Mutations at the interface between a nanobody and a PqqA binding protein

The target was a PqqA binding protein from Gammaproteobacteria, possibly a single domain of the full protein. Its sequence was: MNTESIPALSPLFRFQWEEAQQCHVVLYPEGMVKLSPSAGEIMKQVNGEANVATIIQTLSELFDGADVGDDVMAFIKEAEGNGWIQLK

The binder was a 123-residue nanobody with this starting sequence: EVQLVESGGGLVQAGGSLRLSCAASGFTVSKSVVGWYRQAPGKQRVVVASIDSGGITDYSNSVKGRFTISRDNAKNTVYLQMNSLKPEDTAVYYCAKINPFFDGYGESSVLYWGQGTQVTVSS

Predicted structure:
């Protein structure tokens, strides 16, 4: 995966806020994955339009200039491996 | 290139003290989550202390009150002060950059590991 890749949710997966759980979740036909607040912030940026480089910049700014490039790339690789997202 | 280089390990008598250092390059310690892990023989690496980008520290119950994590932002270095050492503290100690986007402090949350430094506490 390179920073020009554009992540998007896989078919049949949804990302949303879940009021009962007070957290963001990834929903799929057979279940639900609860997200930490930080993972939720990455998933907000996964919209099928922004590339990884843009996502990293946005999250660095959101976290007061934090050094998150490799962290975001590792999360995206994990999410792709779990089938939550696809890279275009 | 990211590197984490630990130093300060060695042999110490029970009740003694050691200070570990972790010199980091390729990332900014003050903008990261950094932790100390240890691995006793035949066991998994487990977190003993962490410091986040805001300077907030956390400790395992087994080391609270005896170990102190700190950092020197000018030197890009993280320290672990270990006091009142016990034989059960014997382990290889690793410095680690922790990925804040994973939940918890398990090994799978670690982005980069140092090479480790041996601490041996004799009775």
């Amino acid at each position: 995966m390179n920073t020009e890749s554009i992540p998007a949710l896989s078919p049949l997966f949804r990302f949303q806020w879940e009021e009962a759980q007070q957290c963001h979740v990834v929903l799929y036909p057979e279940g639900m994955v609860k997200l930490s607040p930080s993972a939720g912030e990455i998933m907000k940026q996964v919209n099928g339009e922004a590339n990884v480089a843009t996502i990293i910049q946005t999250l660095s700014e959101l976290f007061d200039g934090a050094d998150v490039g490799d962290d975001v790339m590792a999360f995206i690789k994990e999410a792709e491996g779990n089938g939550w997202i696809q890279l275009k | 290139e990211v590197q984490l280089v630990e130093s300060g390990g060695g042999l110490v008598q029970a009740g003694g003290s050691l200070r570990l250092s972790c010199a980091a390059s390729g990332f900014t310690v003050s903008k990261s989550v950094v932790g100390w892990y240890r691995q006793a023989p035949g066991k998994q690496r487990v977190v003993v202390a962490s410091i986040d980008s805001g300077g907030i520290t956390d400790y395992s119950n087994s080391v609270k009150g005896r170990f102190t994590i700190s950092r020197d932002n000018a030197k890009n270095t993280v320290y672990l002060q270990m006091n009142s050492l016990k034989p059960e503290d014997t382990a290889v100690y690793y410095c680690a950059k922790i990925n804040p986007f994973f939940d918890g402090y398990g090994e799978s949350s670690v982005l980069y590991w140092g090479q480790g430094t041996q601490v041996t506490v004799s009775s």

The site lay mainly on target helices, where nonpolar I42, V72 and F75 sat among polar S38 and acidic D70, D71 and E78, with a loop supplying F63, A66 and V68. The nanobody met this surface chiefly through CDR3, its third complementarity-determining region. Residues are numbered sequentially along each chain, not by an antibody convention. All structures and outcomes were computed, and none was confirmed by experiment.

As a result of F102→R in CDR3, predicted affinity decreased relative to the starting design. The phenylalanine had rested against target F75 and E78, whereas the mutant could not be placed reliably. Arginine might in principle pair with E78, but that possibility apparently did not make up for losing the ring.

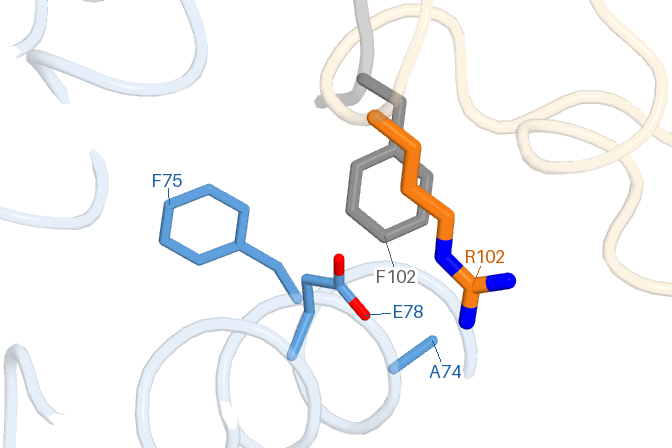
Binder F102→R laid onto the earlier pose, with the old side chain in gray, the new one in orange and target A74, F75 and E78 in blue. Only one of the repeated predictions is pictured each time, with dashes for its possible hydrogen bonds; the description keeps to bonds found in a majority of the models.

For the F101→M mutant, predicted affinity fell below that of the starting design. This CDR3 phenylalanine had occupied a largely hydrophobic pocket lined by target S38, I42, F63, V68, D71, V72 and F75. With methionine the binding geometry was uncertain, suggesting that a flexible nonpolar chain was a poor substitute for a rigid ring.

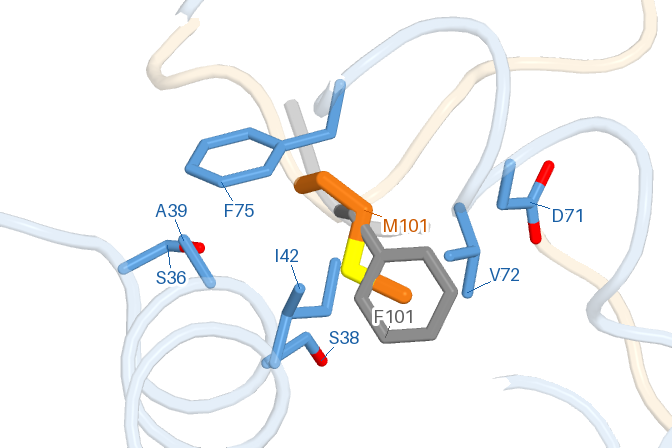
Binder F101→M with target S38, I42, D71, V72 and F75.

The aromatic-to-aliphatic mutation F102→L in the binder weakened predicted binding. No dependable arrangement emerged to show whether leucine could still reach target F75 and E78. Since both leucine and arginine fell short, the position seemed to favor the size or flat face of phenylalanine over hydrophobicity alone.

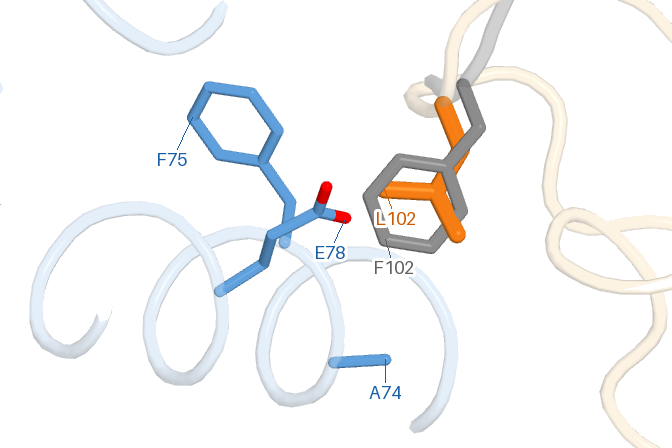
Binder F102→L beside target A74, F75 and E78.

Per the model, N99→I in CDR3 impaired recognition of the target. The asparagine had lain against target D71 and formed a hydrogen bond to its backbone. An isoleucine side chain cannot make that bond, which may explain why the mutant had no well-defined position on the target.

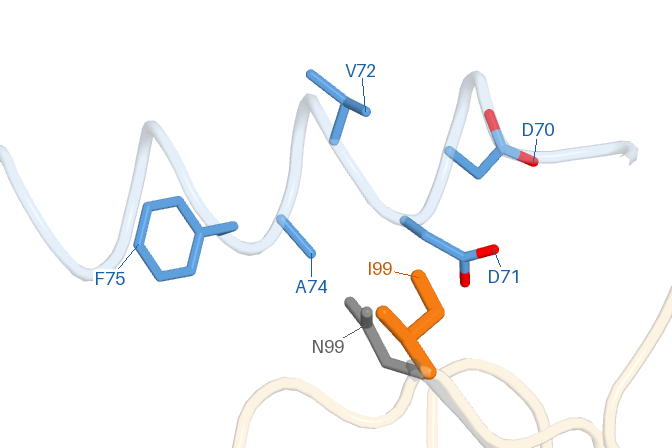
Binder N99→I laid onto the earlier pose, near target D70, D71, V72, A74 and F75.

When F101→T was introduced into the binder, the prediction was looser binding. The ring's contacts with target I42, F63, V72 and their neighbors gave way to an unresolved interface. Threonine, being small and partly polar, would presumably leave much of the pocket empty.

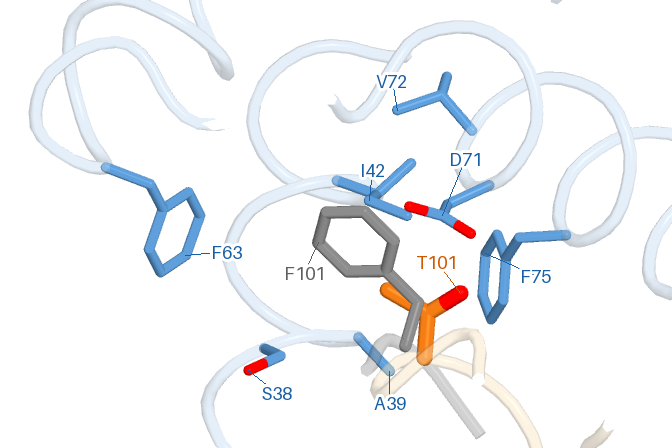
Binder F101→T laid onto the earlier pose, among target I42, F63, V72 and F75.

The next mutation, L111→Y in CDR3, worsened predicted binding. Leucine had leaned on target D70 and D71, and the tyrosine mutant could not be positioned with confidence. Its larger ring may have been hard to accommodate against this acidic stretch of helix.

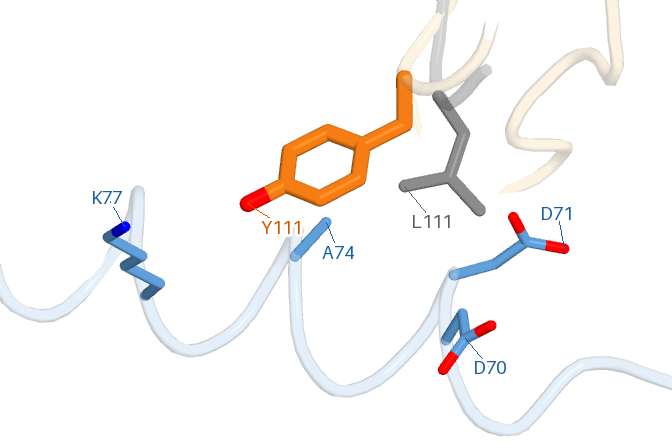
Binder L111→Y with target D70, D71, A74 and K77.

As a result of N99→D in the binder, predicted affinity decreased, and the starting sequence remained the best design so far. The mutant's placement was uncertain. Aspartate resembles asparagine in shape but brings a negative charge toward target D71. Like isoleucine, it lacks a side-chain hydrogen bond donor, so both results pointed to a role for the original bond to the D71 backbone.

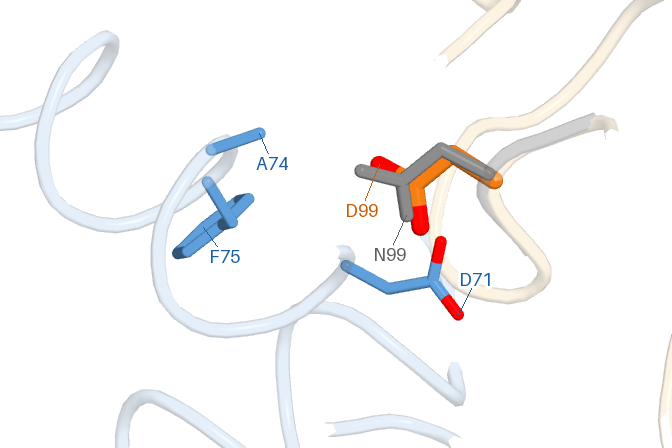
Binder N99→D laid onto the earlier pose, beside target D71, A74 and F75.

For the S53→H mutant, predicted affinity rose above that of the starting design. This CDR2 serine had made no consistent contact with the target. Histidine reached the target loop, hydrogen bonding to the backbone of F63 and resting on A66, so its greater length and polar ring plausibly bridged a gap. The mutation was carried forward.

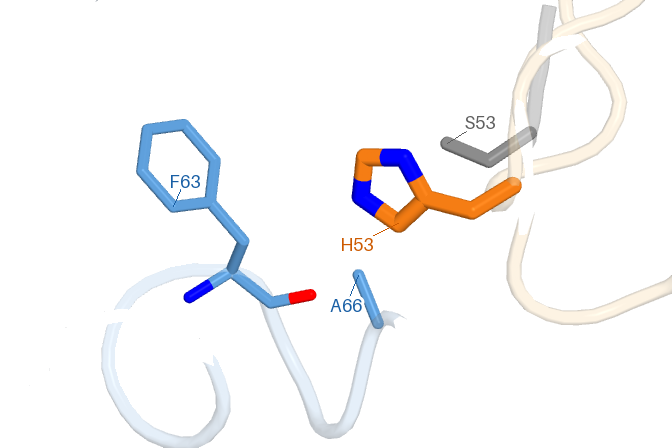
Binder S53→H near target F63 and A66.

The CDR3 mutation P100→L greatly strengthened predicted binding and was retained alongside H53. Proline had simply lain against target D71. Leucine touched target F63 while its backbone formed hydrogen bonds with S38 and D71. Replacing proline frees a backbone NH and relaxes the loop's geometry, so the gain may have come from the main chain as well as the new nonpolar contact.

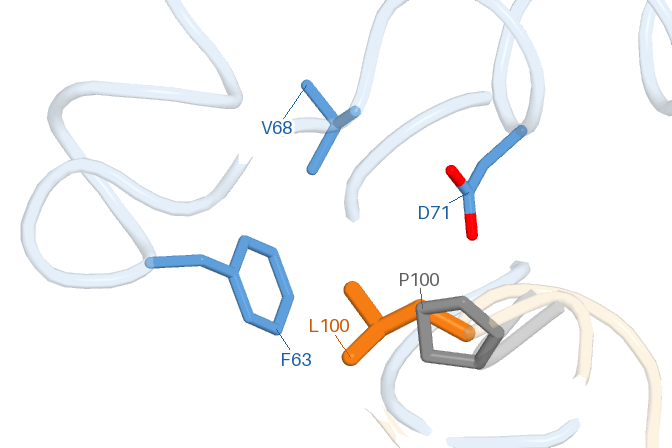
Binder P100→L with target F63, V68 and D71.

Per the model, F102→R, now made in the design carrying H53 and L100, severely impaired recognition. In that design the ring had covered target A74, F75 and E78, and arginine again left the complex poorly defined. The contacts gained elsewhere apparently did not make a charged side chain acceptable here.

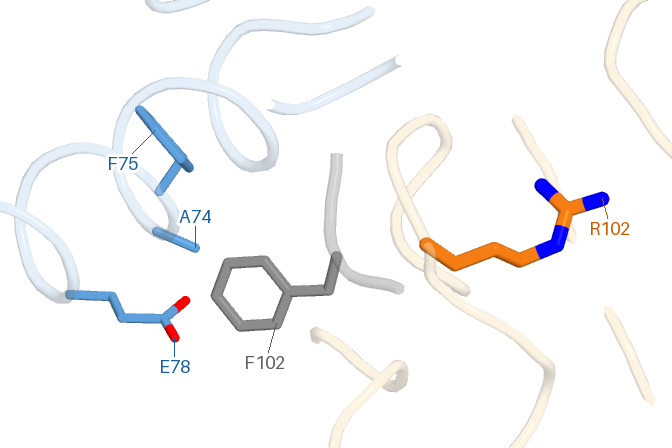
Binder F102→R beside target A74, F75 and E78.

When F101→L was introduced, the prediction was much looser binding than for the best design so far. The pocket around binder F101 by then also included target L59, and no trustworthy pose was found with leucine. Although hydrophobic, leucine was probably too short, or unsuitably shaped, to fill the same space.

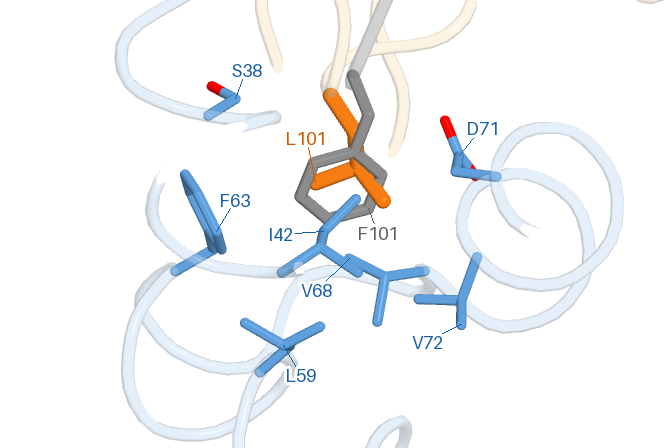
Binder F101→L among target I42, L59, F63, V68 and V72.

A mutation in CDR1, T28→R, left predicted binding about the same and was not kept. Both residues used their backbone to hydrogen bond with target D67, and arginine added packing and a salt bridge to that aspartate. The extra contacts brought no evident benefit, perhaps because ordering and desolvating a long charged side chain offset them.

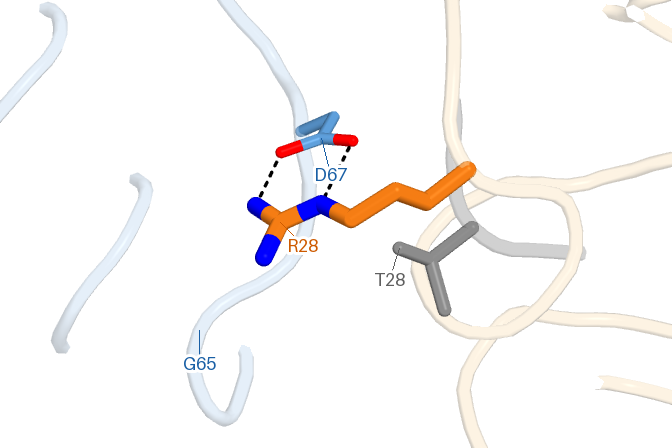
Binder T28→R near target G65 and D67.

As a result of D103→V in CDR3, predicted affinity increased, and this mutant became the best design so far. Aspartate had touched target S36, whereas valine settled against L35 and W84, a nonpolar surface likely to suit it. Elsewhere, binder K31 gained a hydrogen bond to the backbone of target D64, and binder H53 and L100 gained packing against target F63 and D71, respectively. Binder T28 lost its backbone bond to target D67, while binder F102 and Y112 no longer lay against target F75 and D70, respectively. The benefit may therefore have reflected this wider adjustment as well as valine's own contacts.

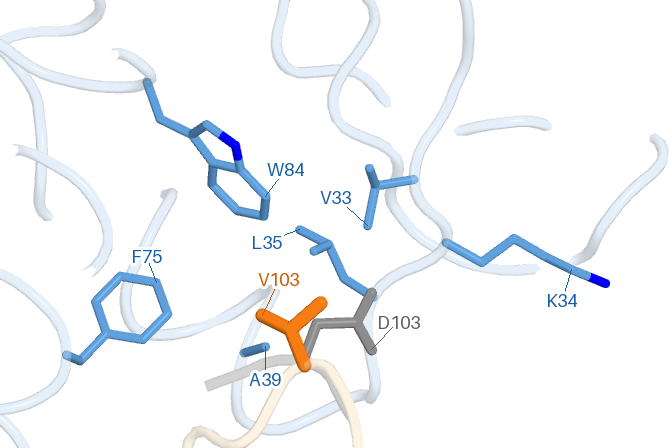
Binder D103→V, with the old binder laid onto the new pose, near target V33, L35, F75 and W84.

For the K31→H mutant, predicted affinity stayed level with the best design so far, and lysine was retained. Histidine preserved this CDR1 position's contact with target A66 but lacked the hydrogen bond to the D64 backbone. That bond thus appeared to contribute little.

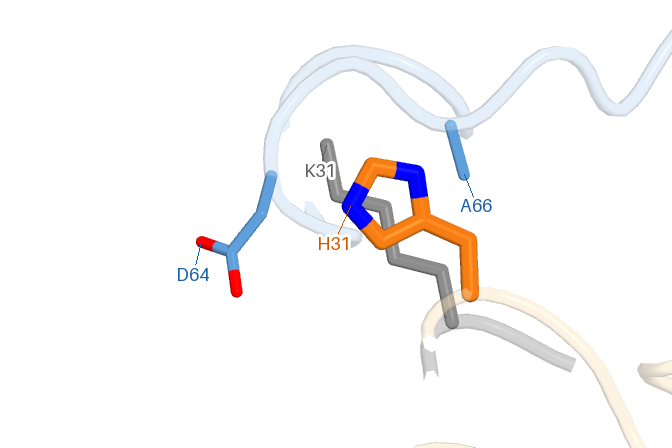
Binder K31→H beside target D64 and A66.

The ring-enlarging mutation F101→W in the binder greatly weakened predicted binding. Phenylalanine had fitted among target I42, L59, F63, V68, V72 and F75, but the tryptophan mutant had no reliable binding mode. Aromatic character alone seemed insufficient, and the fused rings may have exceeded the available room.

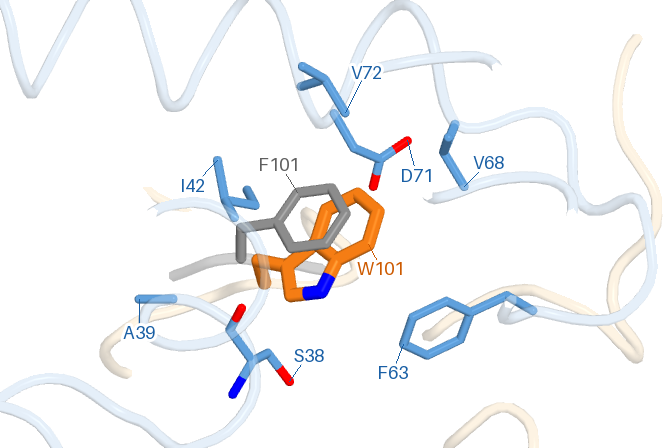
Binder F101→W among target S38, I42, F63, V68 and V72.

Per the model, V103→I in the binder left recognition essentially intact, and valine stayed in place. Isoleucine kept the contact with target W84 and touched F75 instead of L35. Exchanging one nonpolar neighbor for another suggested that this patch could accept either branched side chain.

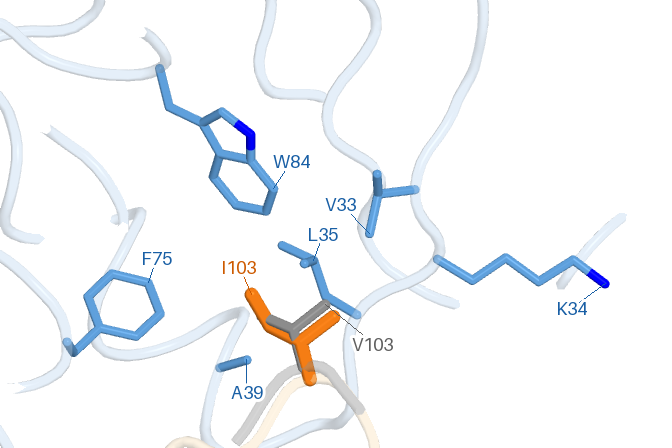
Binder V103→I with target V33, L35, F75 and W84.

When F101→H was introduced into the binder, the prediction was much looser binding. The extensive packing of phenylalanine in the target pocket was replaced by an uncertain pose. Histidine is also flat, but it is smaller and more polar, and burying its nitrogens among target I42, L59 and V72 would probably be costly.

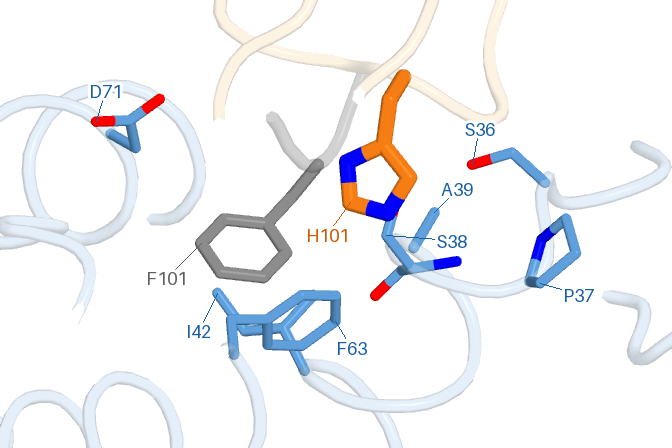
Binder F101→H laid onto the earlier pose, near target S36, S38, I42, F63 and D71.

The best design overall carried S53→H + P100→L + D103→V. It was predicted to bind far better than the starting nanobody, with a confidently modelled interface. Its sequence was: EVQLVESGGGLVQAGGSLRLSCAASGFTVSKSVVGWYRQAPGKQRVVVASIDHGGITDYSNSVKGRFTISRDNAKNTVYLQMNSLKPEDTAVYYCAKINLFFVGYGESSVLYWGQGTQVTVSS

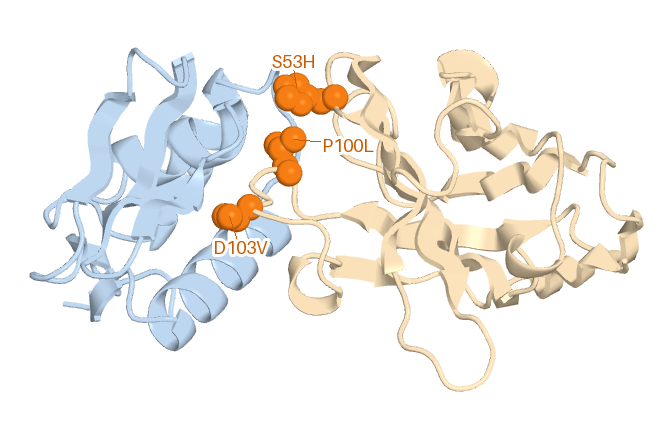
The whole final complex, with the target in pale blue, the binder in pale orange and the side chains changed by S53→H + P100→L + D103→V as orange spheres.

The predictions favored a binder anchored by phenylalanine at position 101, in the pocket formed around target I42, L59, F63, V68, V72 and F75. Beside it, they preferred leucine to proline at 100, with a backbone able to bond to target S38 and D71, and valine or isoleucine at 103, against target W84. Phenylalanine was also preferred at 102, although its replacements were tested before it shifted to its final packing and backbone hydrogen bond with target S36. In CDR2, histidine at 53 extended the interface to target F63.

The target's acidic residues were met largely by polar partners. Binder N99 bonded to the backbone of target D71, against which binder L111 also rested. Binder K97 formed a salt bridge with that aspartate, and binder Y112 and S108 hydrogen bonded to target D70 and E78, respectively, though K97, Y112 and S108 were never varied. The CDR1 mutations made little difference. The predictions favored avoiding smaller, larger, more flexible or more polar side chains at binder position 101, arginine or leucine at 102, isoleucine or aspartate at 99, and tyrosine at 111.